# Designing a minibinder for a bacterial class II cytochrome c

How can a small protein cover a greasy patch ringed with positive charge? This site on a bacterial class II cytochrome c sets leucine, phenylalanine and methionine among lysines, whose long stems offer packing but whose charged tips need water or a polar partner.

Target sequence: MNKKLKMTVLALVSSAILSTAVQASNFKEADDAIHYRQSAFSLMAHNFGDMGAMLKGKKPFDSEIFAMRAQNVAALSKLPLEGFIPGSDQGETEALAKIWTEKSDFDAKMKTLQDNAAALLLASASDDKKLLKQSFMQVAKSCKGCHDVYKKD

Starting binder, 66 residues: MTEKELLERIARRIGKENGFSEEQLEDLILYVQFFKDDSDDFENYDELEEFVIEKVEEFKEINSPA

Computed backbone of the complex, before any changes:
């Protein structure tokens, strides 16, 4: 077998390994991945919205409930990323195809959300309403930043 | 023009008058729009502008050094 054929075989094996790693998702079909991430975002939006209602004065501020909501947001923020598998921008979703061509930026924005949600959780243990508002708004900014680039209008 | 769009325009104008960077303007606009409650019923532009001015002062305090 000549040197060209050996190098071609090695390259194909390397490519297959990378492709197999991508195909090793926890989801049978794209619709399952879409449903999973949409459910995580819906739960996150509910918890975050309740915290927002307290900060706006729409309901009494309860520090224990606020901290529990922050804990839920931090945990839920870690879930959606695995639901963004290749091809899951098709079907019943508002996700844009550019997620895949700009994957490093998308992943960085998801990481920023996770980091800001963790910071909000830490802030939720304080009596400092200024810090709570600041950390809450950083999470909100993270949500908007991703939606503006990767979500259909 | 929606109220959300009007708040953005007022906040951007007042933020520029306060010397905010473009990043600070985007953060200010988000803050103003978030804290505008649907139950807040403004009769005219001046009341809406006063609301935005108040939120700009809160925003400055939140983002000031300790």
């Amino acid at each position: 077998m000549n040197k060209k054929l050996k190098m071609t075989v090695l390259a194909l094996v390397s490519s297959a390994i990378l492709s197999t790693a991508v195909q090793a998702s926890n989801f049978k079909e794209a619709d399952d991945a879409i449903h999973y991430r949409q459910s995580a975002f819906s739960l996150m939006a509910h918890n975050f919205g309740d915290m927002g209602a307290m900060l706006k004065g729409k309901k009494p501020f309860d520090s224990e409930i606020f901290a529990m909501r922050a804990q839920n947001v931090a945990a839920l923020s870690k879930l959606p990323l695995e639901g963004f598998i290749p091809g899951s921008d098709q079907g019943e979703t508002e996700a844009l195809a550019k997620i895949w061509t700009e994957k490093s930026d998308f992943d960085a924005k998801m990481k920023t959300l996770q980091d800001n949600a963790a910071a909000l959780l830490l802030a939720s243990a304080s009596d400092d309403k200024k810090l709570l508002k600041q950390s809450f708004m950083q999470v909100a900014k993270s949500c908007k930043g991703c939606h503006d680039v990767y979500k259909k209008d | 023009m929606t109220e959300k769009e009007l708040l953005e325009r007022i906040a951007r104008r007042i933020g520029k008058e306060n010397g905010f960077s473009e990043e600070q303007l985007e953060d200010l606009i988000l803050y103003v729009q978030f804290f505008k409650d649907d139950s807040d019923d403004f009769e005219n532009y001046d009341e809406l502008e006063e609301f935005v001015i108040e939120k700009v002062e809160e925003f400055k305090e939140i983002n000031s050094p300790a």

All structures are predicted, and every outcome comes from comparing computed interfaces rather than from measurement. Each step changes the parent sequence, meaning the best binder so far.

## Step 1

Problem: Binder Asp27 forms a salt bridge with target Lys141, Phe34 packs against target Gly52, Lys56, Phe136 and Met137, Glu58 grazes target Lys133, and Ile62 rests on target Lys130, Lys133 and Gln134. What follows from Asp27Pro, Phe34Trp, Glu58Tyr and Ile62Leu?

Solution: The calculation strongly disfavors them and yields no reliable pose. Proline may disrupt helix 2 and the larger rings may crowd the interface, but these effects cannot be separated.

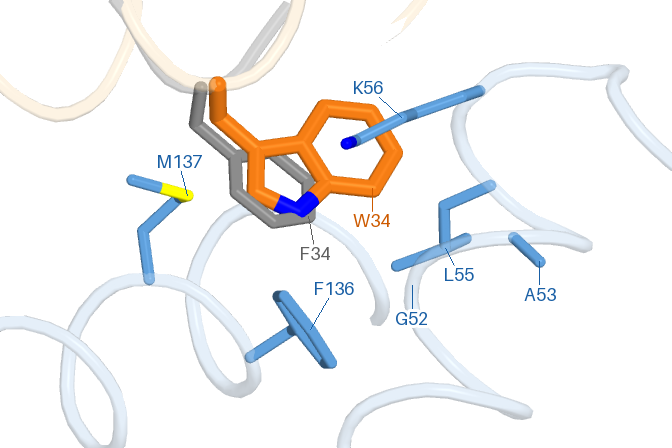
Phe34Trp, laid onto the parent's pose near target Gly52, Lys56, Phe136 and Met137, with the old side chain gray, the new orange and target residues blue. The close-ups each come from a single predicted structure, whose polar contacts are dashed; only those that persist from model to model count as bonds in the text.

## Step 2

Problem: Asn63, in binder helix 3, just brushes target Gln134. How does Asn63Tyr fare?

Solution: The ranking is essentially unchanged, so the parent stays. Tyrosine packs against target Gln134, but binder Glu23 loses its salt bridge to target Lys141, perhaps offsetting any gain.

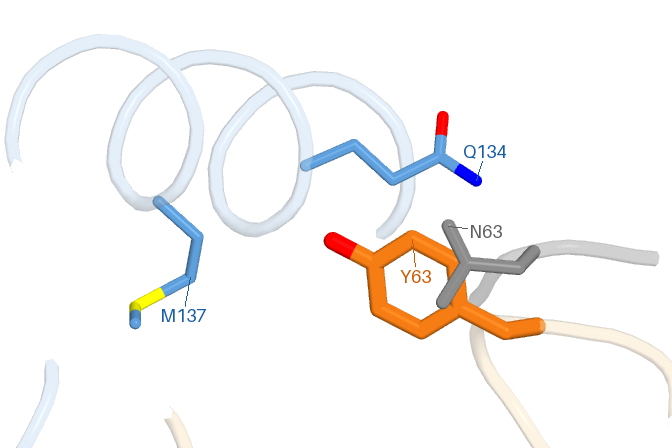
Asn63Tyr beside target Gln134 and Met137.

## Step 3

Problem: Phe35, in binder helix 2, lies against target Leu55, Lys56 and Lys133. What does Phe35Ile do?

Solution: It ranks far lower, with no dependable pose. Isoleucine is also hydrophobic, so its shorter, branched shape is the likely difficulty.

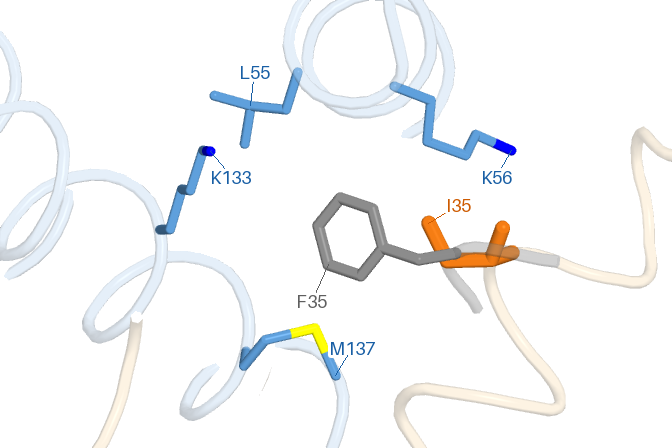
Phe35Ile with target Leu55, Lys56, Lys133 and Met137.

## Step 4

Problem: Glu61, in binder helix 3, makes only glancing contact with target Lys130. What about Glu61Leu?

Solution: The change is disfavored, and the placement becomes uncertain. So slight a contact explains little, though negative charge near the target's lysines may help even at a distance.

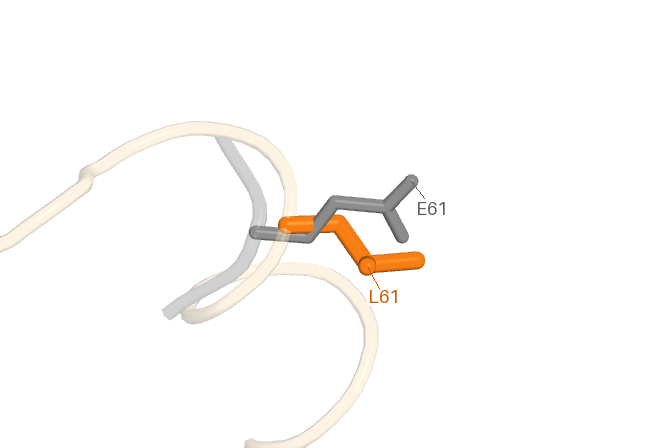
Glu61Leu, with no target residue close enough to draw.

## Step 5

Problem: Binder Leu30 covers target Met137, Ala140 and Lys141, while Phe35 meets target Leu55, Lys56 and Lys133. How do Leu30Val and Phe35Asp compare?

Solution: The pair ranks lower and has no trustworthy pose. Both changes remove hydrophobic surface, and aspartate may put charge where packing is needed.

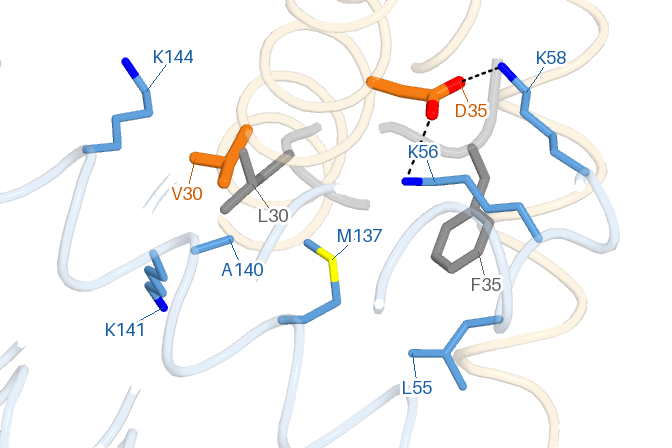
Leu30Val and Phe35Asp near target Leu55, Lys56, Met137, Ala140 and Lys141.

## Step 6

Problem: In the binder's loops, Asp38 has no lasting target contact and Ser64 hydrogen-bonds to target Lys130. What happens with Asp38Pro and Ser64Gly?

Solution: The calculation strongly favors the pair, and both carry forward. Neither new residue steadily touches the target. However, binder Asp37 gains packing and a salt bridge with target Lys56, and binder Asp40 pairs with target Lys58, while binder Glu23 loses target Lys141. Proline may shape the loop to present these aspartates, although neither change is tested alone.

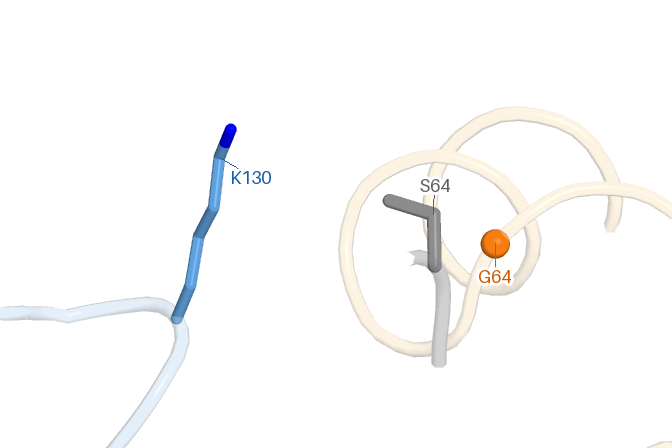
Ser64Gly beside target Lys130.

## Step 7

Problem: Binder Tyr31 packs on target Met137, Asp37 lies against target Lys56 and Lys58, Ser39 hydrogen-bonds to target Lys58, and Glu61 skims target Lys130. How do Tyr31Ala, Asp37Asn, Ser39Thr and Glu61Ser fare?

Solution: Together they rank much lower, without a credible pose. Losing an aromatic ring, the charge that pairs with target Lys56, or the glutamate could each contribute.

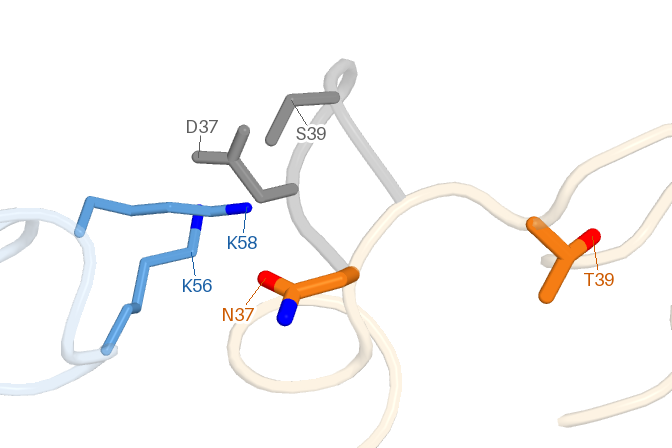
Asp37Asn and Ser39Thr near target Lys56 and Lys58.

## Step 8

Problem: Glu58, in binder helix 3, lies just within reach of target Lys133. What is the effect of Glu58Trp?

Solution: It is heavily disfavored, and no clear pose emerges. A bulky, neutral ring probably suits this lysine-lined edge less than an acid does.

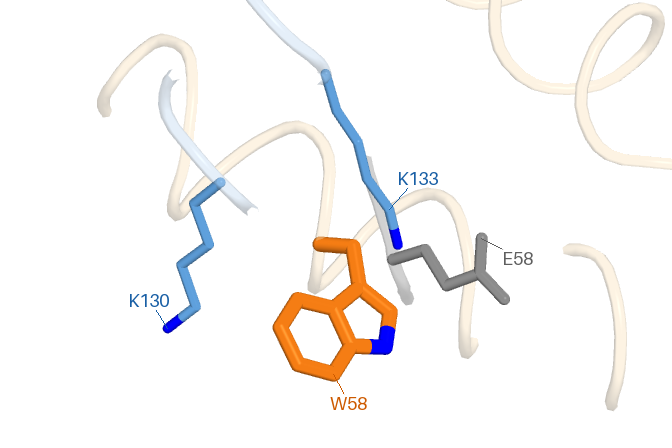
Glu58Trp near target Lys130 and Lys133.

## Step 9

Problem: Binder Phe35 now contacts target Leu55, Lys56, Lys133 and Met137. Where does Phe35Leu rank?

Solution: It falls far below the parent sequence, with its placement unresolved. As with isoleucine, a branched aliphatic group seems a poor match for this space.

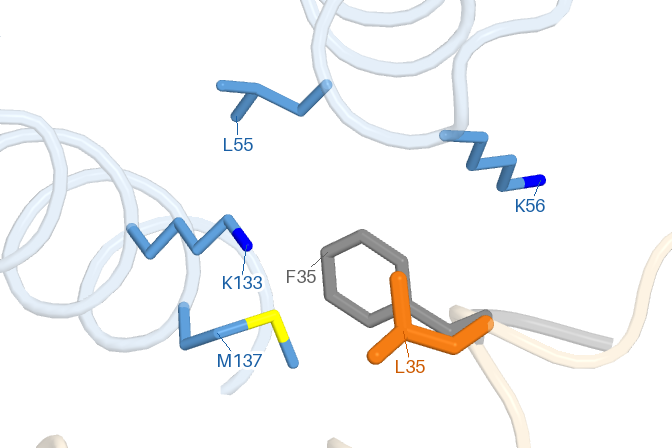
Phe35Leu among target Leu55, Lys56, Lys133 and Met137.

## Step 10

Problem: Binder Tyr31 rests on target Met137. Phe34 contacts target Gly52, Lys56, Phe136 and Met137, and its backbone hydrogen-bonds to that lysine. What do Tyr31Thr and Phe34Val do?

Solution: The calculation disfavors the combination. Thr31 scarcely reaches target Met137, and Val34 keeps only target Phe136 and Met137, though the backbone of binder Ile62 gains a hydrogen bond to target Gln134. Either smaller side chain might leave a gap.

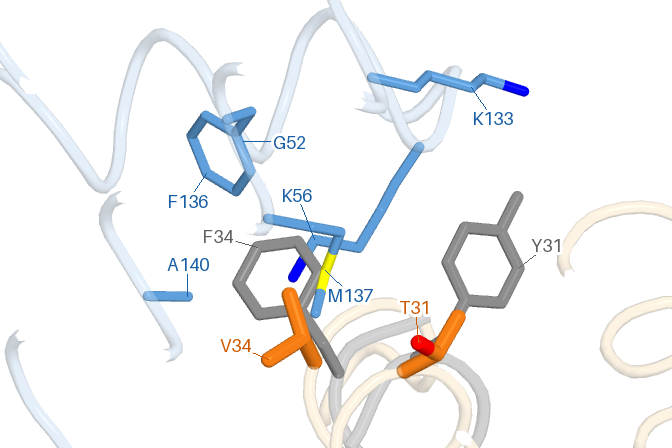
Phe34Val and Tyr31Thr near target Lys56, Phe136 and Met137.

## Step 11

Problem: Binder Leu30 packs along target Met137, Lys141 and Lys144, and Ile62 along target Lys130, Lys133 and Gln134. What comes of Leu30Tyr and Ile62Trp?

Solution: The variant ranks far lower and cannot be placed reliably. One or both rings may hold the helices apart.

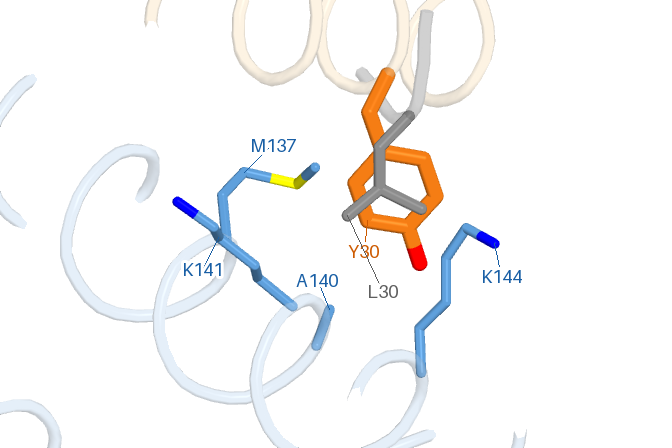
Leu30Tyr facing target Met137, Ala140, Lys141 and Lys144.

## Step 12

Problem: Binder Phe34 still touches target Gly52, Lys56, Phe136 and Met137. How does Phe34Val fare alone?

Solution: It ranks higher and enters the parent sequence. Valine keeps the backbone hydrogen bond to target Lys56 and packs against target Phe136, Met137 and Ala140. Binder Phe35 trades target Lys56 for Phe136, and binder Ser39 loses its bond to target Lys58. A compact side chain may seat helix 2 better, which points to Tyr31Thr as the liability in step 10.

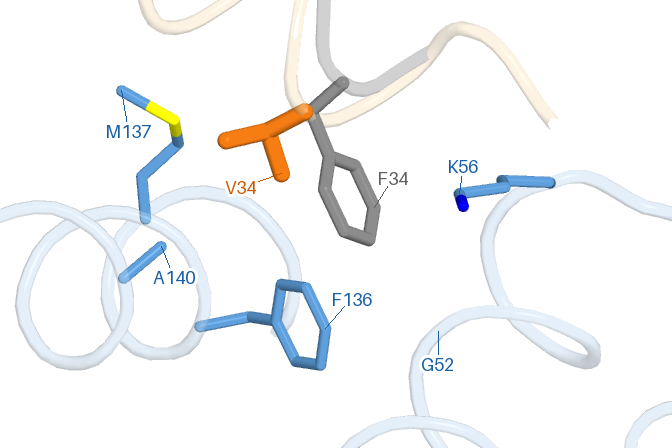
Phe34Val with target Gly52, Lys56, Phe136, Met137 and Ala140.

## Step 13

Problem: Binder Asp27 pairs with target Lys141, Leu30 meets target Met137, Lys141 and Lys144, Phe35 meets target Leu55, Lys133 and Phe136, and Ala66 has no steady partner. What about Asp27Asn, Leu30Phe, Phe35Met and Ala66Asn?

Solution: This set is disfavored. Asn27 replaces the salt bridge with a hydrogen bond, Phe30 adds target Ala140, Met35 packs only on target Lys56, and Asn66 stays free. Binder Val34 loses target Phe136 and Ala140. The lost charge or the larger ring at 30 may be responsible, but neither is isolated.

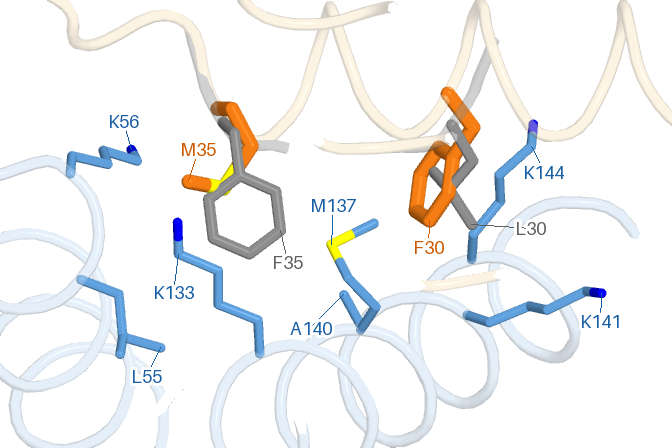
Leu30Phe and Phe35Met near target Leu55, Lys56, Met137, Ala140 and Lys141.

## Step 14

Problem: Binder Ser39 now only grazes target Lys58, while Glu61 forms a salt bridge with target Lys130. How do Ser39Arg and Glu61Pro compare?

Solution: They rank lower. Arg39 packs against target Lys58, and Pro61 gives up the salt bridge. Binder Ile62 loses target Lys133, which binder Lys55 now approaches. Like-charge repulsion and a disturbed helix 3 are both plausible costs.

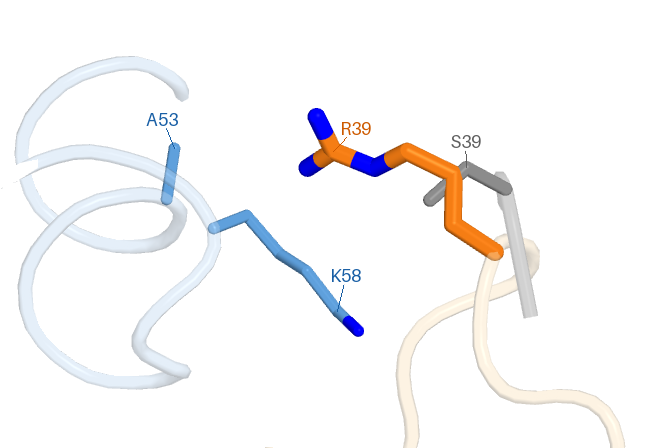
Ser39Arg beside target Ala53 and Lys58.

## Step 15

Problem: Binder Phe35 contacts target Leu55, Lys133 and Phe136, Lys36 brushes target Lys56, Asp37 pairs with that lysine, and Ile62 lies on target Lys130, Lys133 and Gln134. What follows from Phe35Tyr, Lys36Asp, Asp37Glu and Ile62Leu?

Solution: The calculation strongly disfavors them and settles on no firm pose. Added negative charge is evidently no guarantee, perhaps because the tyrosine hydroxyl or the longer acid fits badly.

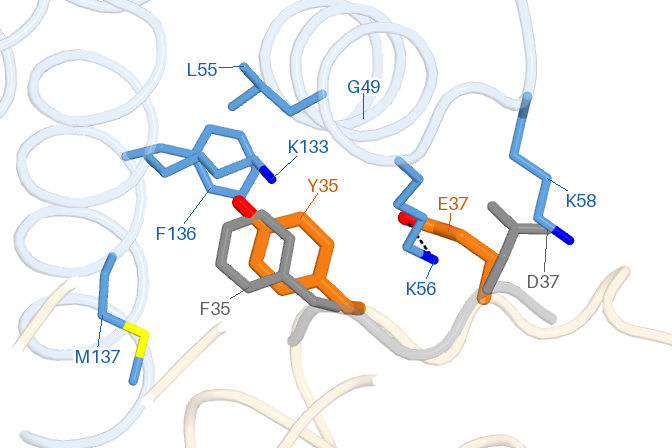
Phe35Tyr and Asp37Glu near target Leu55, Lys56, Lys58 and Phe136.

## Step 16

Problem: Binder Val34 packs on target Phe136, Met137 and Ala140, and Phe35 on target Leu55, Lys133 and Phe136. What do Val34Phe and Phe35Tyr do?

Solution: The pair ranks much lower. Phe34 regains its former contacts, Tyr35 touches only target Lys56, and binder Asp37 switches its salt bridge from target Lys56 to Lys58. Reversing step 12 probably costs something, and the hydroxyl may keep the ring away from the hydrophobic patch.

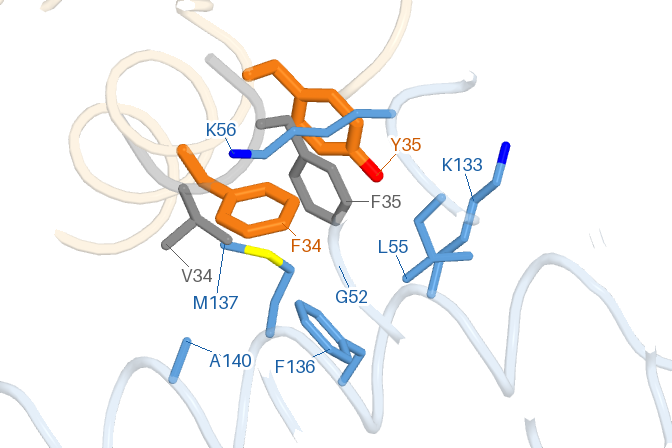
Val34Phe and Phe35Tyr with target Gly52, Leu55, Lys56, Phe136 and Met137.

## Step 17

Problem: Binder Phe35 lies against target Leu55, Lys133 and Phe136. In helix 3, Glu50 has no regular partner, Glu58 pairs with target Lys133, and Ile62 contacts target Lys130, Lys133 and Gln134. How do Phe35Met, Glu50Ala, Glu58Asp and Ile62Val fare?

Solution: The calculation favors the set, and all four carry forward. Met35 packs on target Lys56, while Ala50 and Asp58 make no steady contact. Val62 retains target Lys133 and Gln134 and adds a backbone hydrogen bond to the latter. Flexible methionine and smaller helix 3 residues may ease the fit, but the contacts do not establish why the set gains.

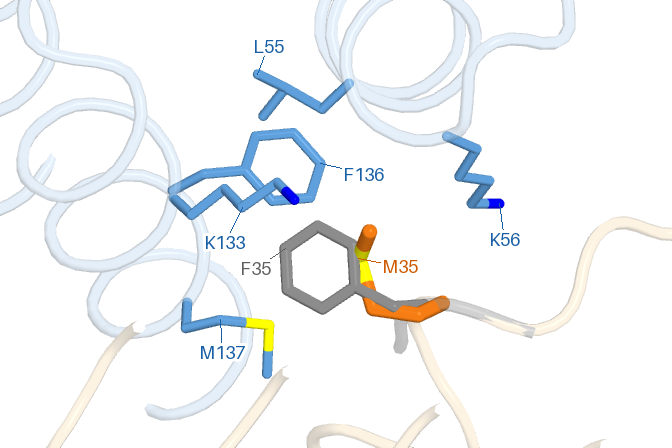
Phe35Met near target Leu55, Lys56, Lys133, Phe136 and Met137.

## Step 18

Problem: Binder Val34 now packs on target Met137 and hydrogen-bonds through its backbone to target Lys56. What does Val34Ala do?

Solution: It ranks far lower. Alanine keeps both contacts, so they do not explain the drop, but a lone methyl group may underfill the space.

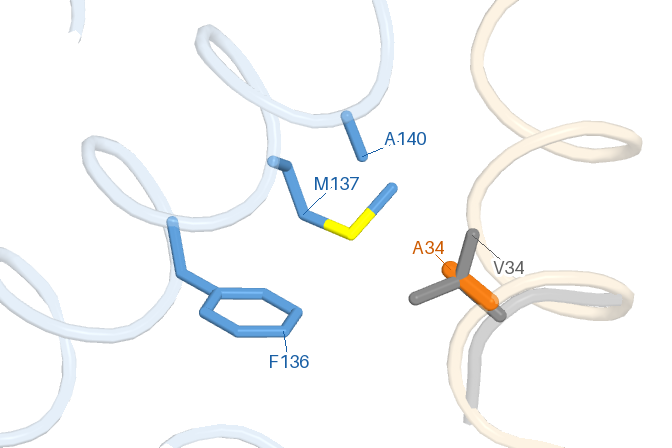
Val34Ala near target Phe136, Met137 and Ala140.

## The resulting design

The best design comes from step 17 and carries Phe34Val, Phe35Met, Asp38Pro, Glu50Ala, Glu58Asp, Ile62Val and Ser64Gly. It ranks far higher than the start and has a confidently predicted interface, although real binding is untested.

Final sequence: MTEKELLERIARRIGKENGFSEEQLEDLILYVQVMKDPSDDFENYDELEAFVIEKVEDFKEVNGPA

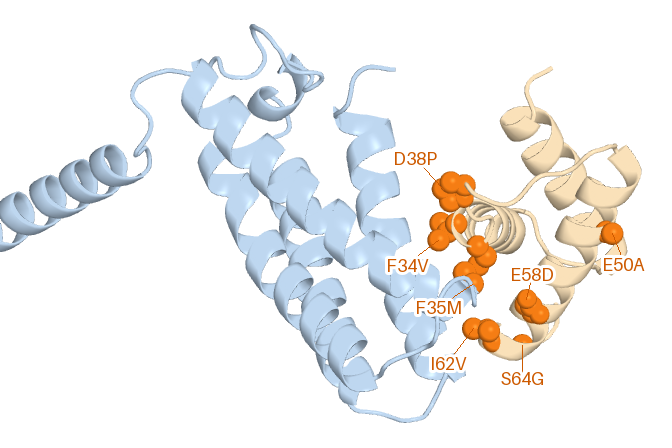
The final complex, with the target pale blue, the binder pale orange and side chains that differ from the start as orange spheres.

## What this target wants

The predictions favor a hydrophobic face on binder helix 2, with Leu30, Tyr31 and Val34 gathered around target Met137. Size matters at position 34, where valine outranks both phenylalanine and alanine. Position 35 appears to suit phenylalanine or, alongside other changes, methionine against target Lys56. On helix 3, compact Val62 meets target Lys133 and Gln134.

Around this core, the predictions favor acids: binder Asp27 for target Lys141, Asp37 for target Lys56 and Asp40 for target Lys58. The higher-ranked designs also keep acids at 58 and 61, and pair Pro38 with Gly64.

They disfavor isoleucine or leucine at binder position 35, alanine at 34, tryptophan at 58 and leucine at 61. With less certainty, since these come only in combination, they also argue against shrinking Tyr31, tyrosine at 35, large rings at 30 or 62, arginine at 39 and proline within the contacting helices.